The site on this Fusobacterium coproporphyrinogen III oxidase posed a mixed chemical problem. A strand rich in aromatic and aliphatic residues offered backbone groups for hydrogen bonding, while a nearby loop presented polar side chains and rings. A nanobody had to cover the greasy surfaces without leaving polar groups buried and unpaired. Every structure here was computed, and every effect on binding is a prediction rather than a measurement.

Target sequence: MLKHDFGIIGEKKEVFLEDNLILYMIDSFEWIKTLSGLEENVEKYGLNYHGITYFKGESITKLKNIILHWINIFSLGEDVIELRGMYYINSGKHSYGKYKKKYLIESLEKLVILCEKAEKENKIIKHWGI

Starting nanobody: QVQLQESGGGLVQPGGSLRLSCAASGSISRFDSLGWYRQPPGKQREWVATIEKSGSIEYADSVKGRFAISRDNAKNTVYLQMNDLKPEDTAVYYCNAMLGKAVSWGQGTQVTVSS

Residues are numbered sequentially along each chain, not by an antibody scheme. In the starting model, binder Lys101 and Val103 in CDR3 paired backbone to backbone with target Tyr87 and Ile89. Binder Met98 lay against target Tyr49, His50 and Met86, and the binder's framework residues Tyr37 and Trp47 also met His50. Each trial mutated the parent sequence, meaning the best design up to that point.

## Trial 1: Position 58

Glu58→Asp, in CDR2, was predicted to leave binding about the same. The glutamate had only grazed target Ser36, Asn48, His50 and Ile52, and the aspartate was similarly loose beside His50, Gly51 and Ile52. Shortening the side chain kept its charge and formed no firm interaction. The parent sequence stayed as it was.

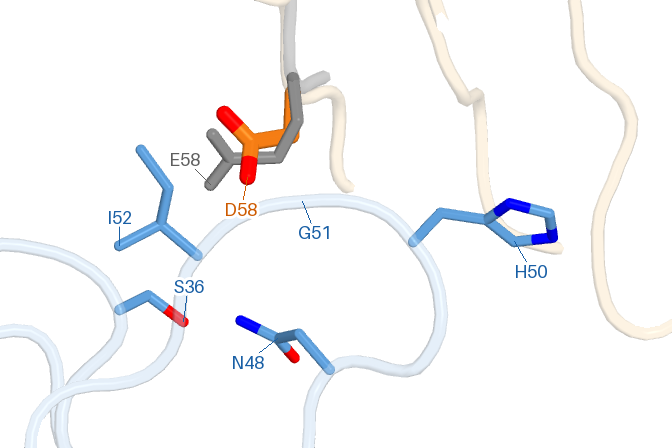
Glu58→Asp near target Ser36, Asn48, His50, Gly51 and Ile52, with the old side chain gray, the new one orange and the target's residues blue. In every panel, a dashed line is a polar contact in that particular model; the text goes by what most predictions agree on, which may be fewer bonds.

## Trial 2: Positions 102 and 103

Ala102→Leu/Val103→Leu, both in CDR3, gave a design predicted to bind worse. Binder Ala102 had rested on target Tyr87 and Ile89, while Val103 had fitted against Met86 and Tyr88 and paired with the target's backbone. The mutant could not be placed reliably, so its contacts were unknown. Extra bulk may have disturbed the strand pairing, but this trial could not separate the mutations. Neither was kept.

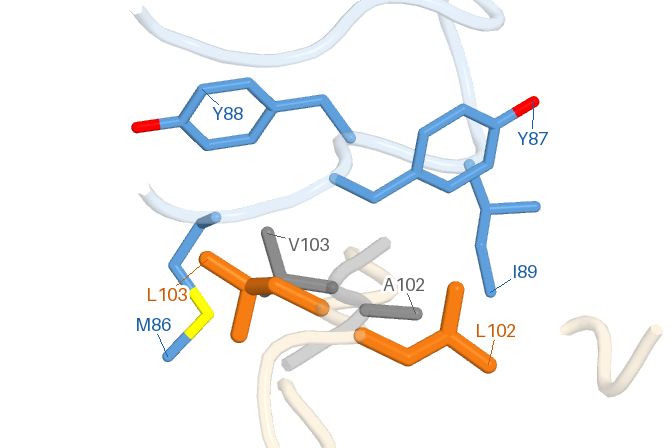
Ala102→Leu/Val103→Leu with target Met86, Tyr87, Tyr88 and Ile89.

## Trial 3: Position 56

With Ser56→Thr in CDR2, predicted binding was essentially unchanged. Neither residue made lasting contact with the target, so the added methyl group apparently had nothing to engage. The parent sequence was retained.

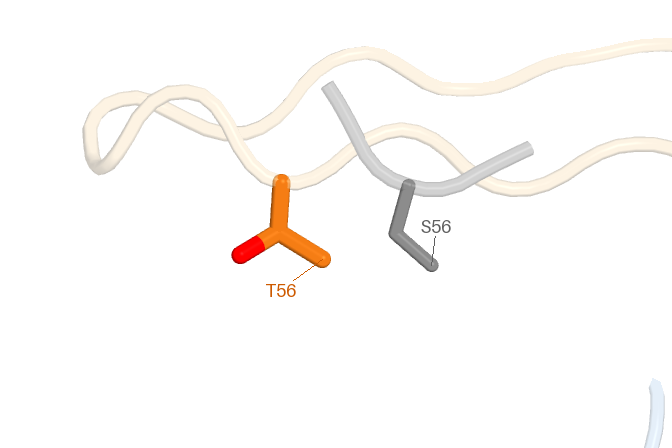
Ser56→Thr, with no target residue close enough to be drawn.

## Trial 4: Positions 56 and 58

The CDR2 pair Ser56→Thr/Glu58→Gln was predicted to bind better. Binder Thr56 still made no lasting contact. Gln58, unlike the loosely placed glutamate, hydrogen-bonded to the backbone of target Ser36 and Ile52 and settled against Gly51 and Ile52. An amide can donate hydrogen bonds, which a carboxylate cannot, and is easier to bury. Since Ser56→Thr alone had been neutral, the glutamine probably supplied the gain. Both mutations entered the parent sequence.

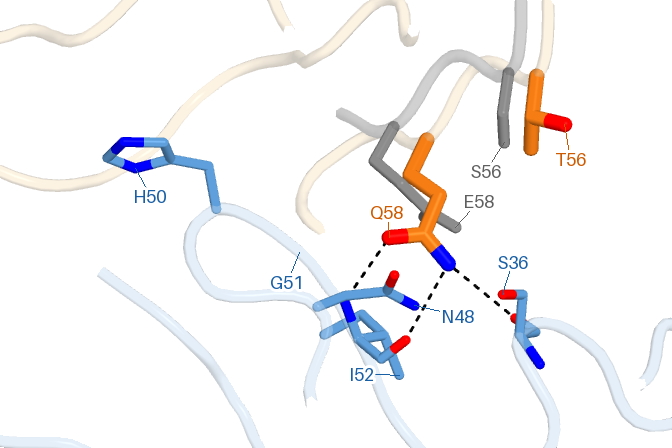
Ser56→Thr/Glu58→Gln with target Ser36, Asn48, His50, Gly51 and Ile52.

## Trial 5: Position 96

Asn96→Tyr, in CDR3, was predicted to bind better. The asparagine had scarcely reached target His50, whereas the tyrosine lay against it, and binder Met98 gave up its own contact with that histidine. A broad aromatic ring plausibly suited the flat imidazole better than the small amide or the flexible methionine had. Tyr96 was carried forward.

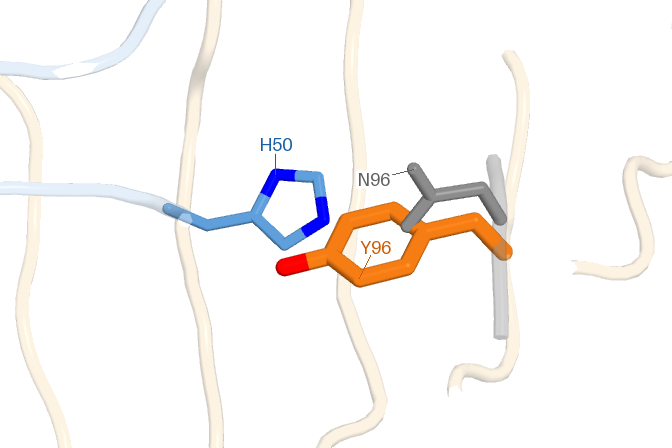
Asn96→Tyr beside target His50.

## Trial 6: Positions 96 and 101

Tyr96→Asn/Lys101→Arg, both in CDR3, was predicted to bind worse. Restoring asparagine left only a glancing contact with target His50. Binder Arg101 preserved the lysine's hydrogen bonds to the backbone of target Leu23 and Tyr87, and added packing on Leu23 and a salt bridge to Asp27. Those additions evidently did not make up for losing the tyrosine, although the arginine's own effect was not isolated. Both mutations were dropped.

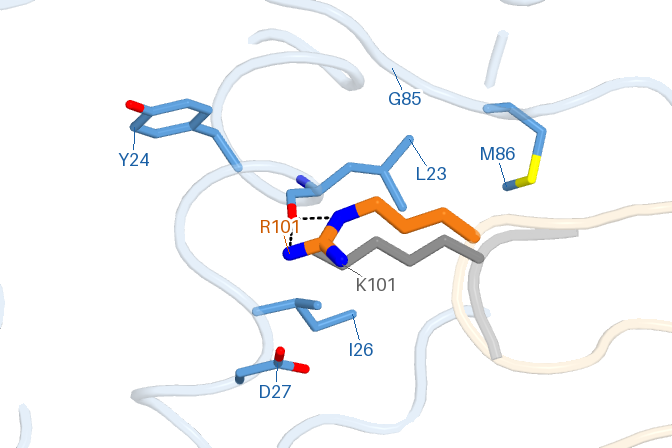
Lys101→Arg with target Leu23, Tyr24, Ile26, Asp27, Gly85 and Met86.

## Trial 7: Positions 58 and 96

The design with Gln58→Tyr/Tyr96→Leu, in CDR2 and CDR3, was predicted to bind far worse. Binder Tyr58 packed against and hydrogen-bonded to target Ser36 and Asn48, but lacked the glutamine's bond to the Ile52 backbone. Leu96 still covered target His50, though without an aromatic face. Either the redirected side chain at 58 or the missing ring at 96 could have been responsible, or both. The parent sequence stood.

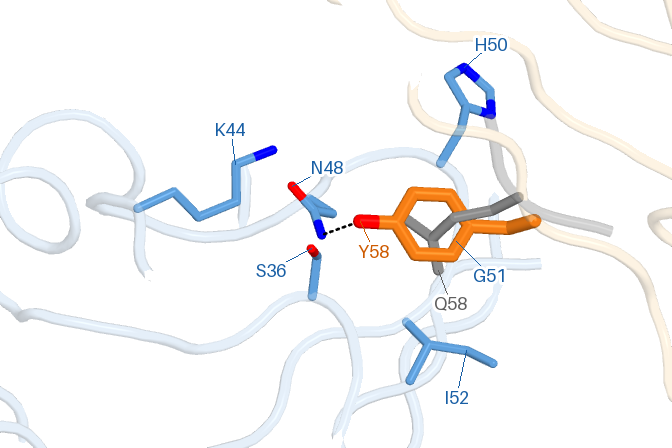
Gln58→Tyr with target Ser36, Lys44, Asn48, His50, Gly51 and Ile52.

## Trial 8: Position 98

Changing CDR3 by Met98→Trp produced a nanobody predicted to bind worse. The tryptophan kept the methionine's contacts with target Tyr49 and Met86 and also reached His50, so the contacts alone did not explain the loss. A rigid indole may have fitted this space less comfortably than a flexible chain. Met98 remained.

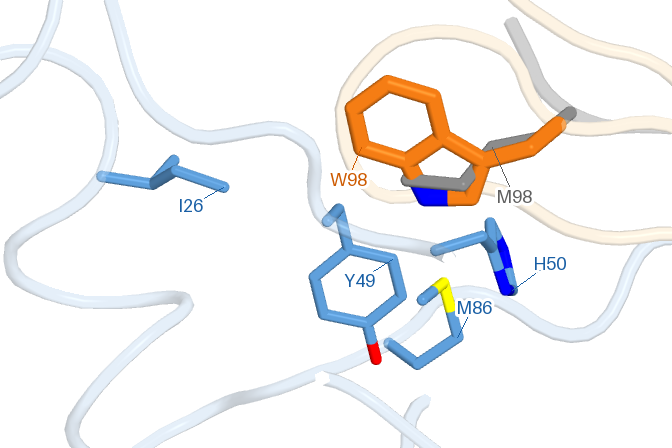
Met98→Trp with target Ile26, Tyr49, His50 and Met86.

## Trial 9: Position 102

Ala102→Leu, this time alone, made no appreciable difference to predicted binding. The leucine rested on target Tyr87 and Ile89 as the alanine had, and binder Lys101 gained a contact with target Met86. This tolerance pointed to Val103→Leu, or the combination, as the trouble in trial 2, although the parent sequence had changed since then. Ala102 was kept.

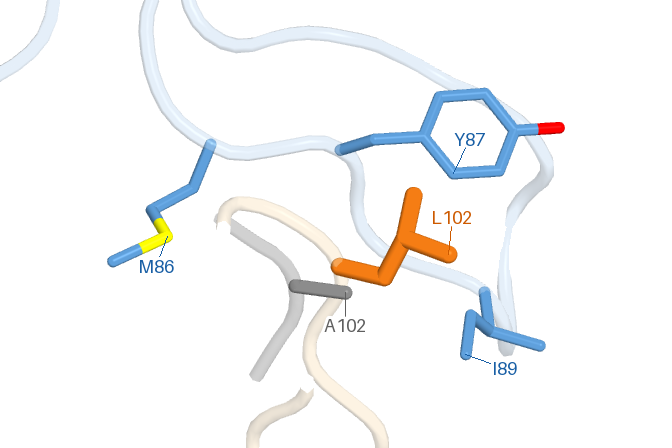
Ala102→Leu with target Met86, Tyr87 and Ile89.

## Trial 10: Position 33

The CDR1 mutant Ser33→Leu was predicted to bind worse. The serine had brushed target His50, and the leucine only brushed Tyr49 and His50. These faint contacts gave no clear cause, but the mutation may have added bulk and removed a hydroxyl without gaining real packing. It was not adopted.

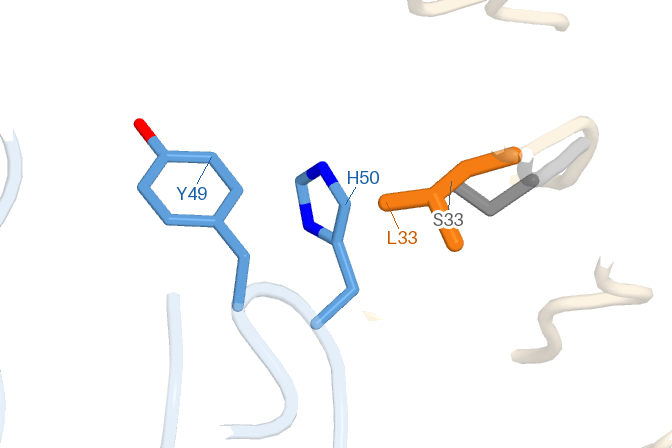
Ser33→Leu near target Tyr49 and His50.

## Trial 11: Position 52

Glu52→Ile, in CDR2, was also predicted to bind worse. The glutamate had sat at the fringe of target Lys44 and Asn48, and the isoleucine kept only a marginal contact with Asn48. A branched hydrocarbon offered these polar neighbors no partner, and any weak attraction to the lysine would have been lost. The parent sequence kept its glutamate.

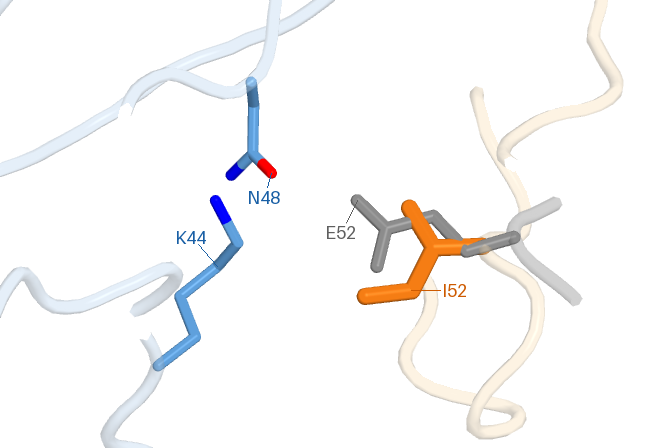
Glu52→Ile near target Lys44 and Asn48.

## Trial 12: Positions 52 and 96

Combining CDR2 and CDR3 mutations in Glu52→Leu/Tyr96→Asn gave a design predicted to bind worse. Binder Leu52 reached target His50, but Asn96 lost steady contact with the target.

The wider interface shifted too. Binder Ser33 gained packing and a hydrogen bond with target His50, while Tyr37 lost its packing there. Binder Val2 gained a backbone hydrogen bond to target Asn90 as Trp105 lost one, and Lys101 no longer bonded to target Leu23. Removing Tyr96 probably contributed, leaving the leucine's own effect uncertain. Neither mutation was kept.

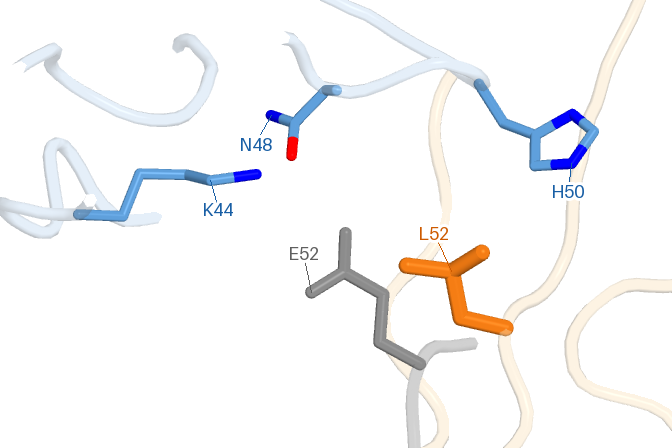
Glu52→Leu with target Lys44, Asn48 and His50.

## Trial 13: Position 52

Glu52→Tyr was predicted to bind better. Where the glutamate had only skimmed target Lys44 and Asn48, the tyrosine lay on Asn48 and hydrogen-bonded to the backbone of Tyr49 and His50. Its ring seemed to provide both a packing surface and the reach to deliver a hydroxyl to the loop, a combination that isoleucine and leucine lacked. Tyr52 joined the parent sequence.

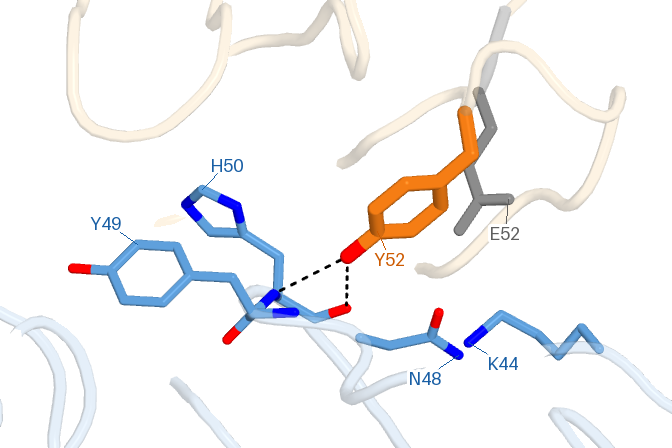
Glu52→Tyr with target Lys44, Asn48, Tyr49 and His50.

## Trial 14: Position 58

With Gln58→Asp, the nanobody was predicted to bind far worse. The aspartate still hydrogen-bonded to the backbone of target Ile52, but lost the glutamine's packing against Gly51 and Ile52. Shorter reach and a charge near the interface probably both mattered. This agreed with trial 1, where aspartate had merely replaced another acid that packed poorly. Gln58 stayed.

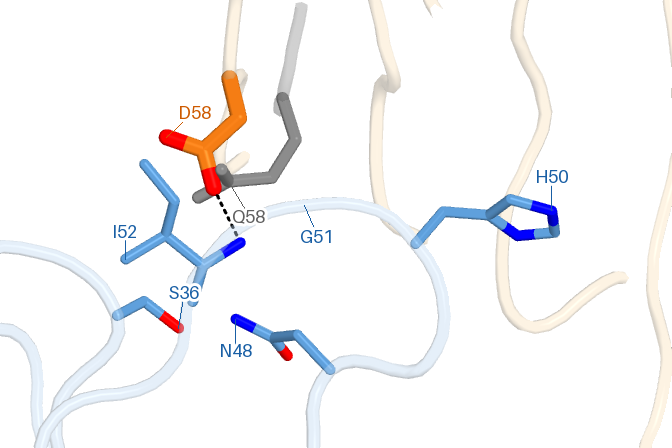
Gln58→Asp with target Ser36, Asn48, His50, Gly51 and Ile52.

## Trial 15: Position 52

Tyr52→Thr gave a design predicted to bind worse. The threonine made no lasting contact, giving up the packing on target Asn48 and the hydrogen bonds to the Tyr49 and His50 backbone. A hydroxyl apparently helped only on a side chain long enough to reach the loop. Tyr52 was retained.

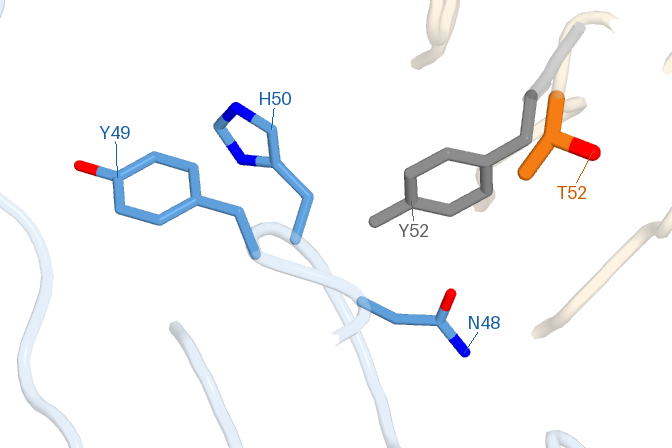
Tyr52→Thr near target Asn48, Tyr49 and His50.

## The resulting design

The best design came from trial 13 and carried Glu52→Tyr/Ser56→Thr/Glu58→Gln/Asn96→Tyr. It was predicted to bind far better than the starting nanobody, and its interface was modelled with confidence.

Final sequence: QVQLQESGGGLVQPGGSLRLSCAASGSISRFDSLGWYRQPPGKQREWVATIYKSGTIQYADSVKGRFAISRDNAKNTVYLQMNDLKPEDTAVYYCYAMLGKAVSWGQGTQVTVSS

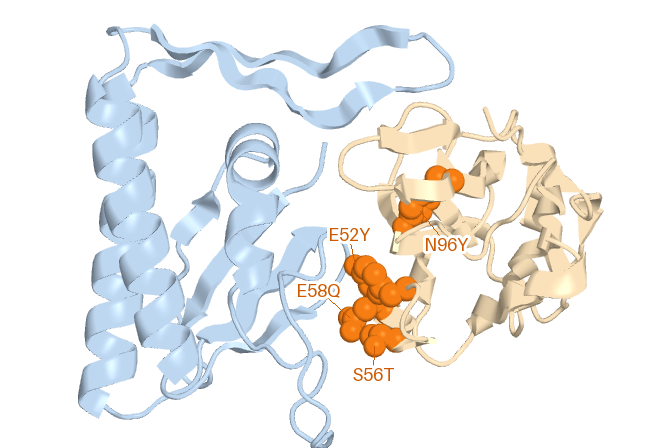
The whole final complex, with the target pale blue, the binder pale orange and the side chains that differ from the start as orange spheres.

## What the target wants

The predictions favored a binder that paired with the target's strand and enclosed the loop around His50. Along the strand, binder Lys101 and Val103 held the backbone of target Tyr87 and Ile89. Valine was the safer choice at 103, position 102 accepted alanine or leucine, and flexible methionine was preferred to tryptophan at 98, against target Tyr49 and Met86.

At the loop, they favored aromatic residues around target His50. Binder Tyr37 and Trp47, never varied, packed there, and Tyr96 both packed and hydrogen-bonded to it in the final model. Position 52 did best with tyrosine, which reached the loop's backbone, and position 58 with neutral glutamine, which packed on target Gly51 and Ile52 and bonded to the Ile52 backbone. Serine and threonine served equally at 56.

The predictions argued against acids at binder position 58, isoleucine or threonine at 52, leucine at 33, and giving up the ring at 96. Added bulk alone earned nothing in these models, and the favored mutations were those that combined close packing with a well-placed polar group.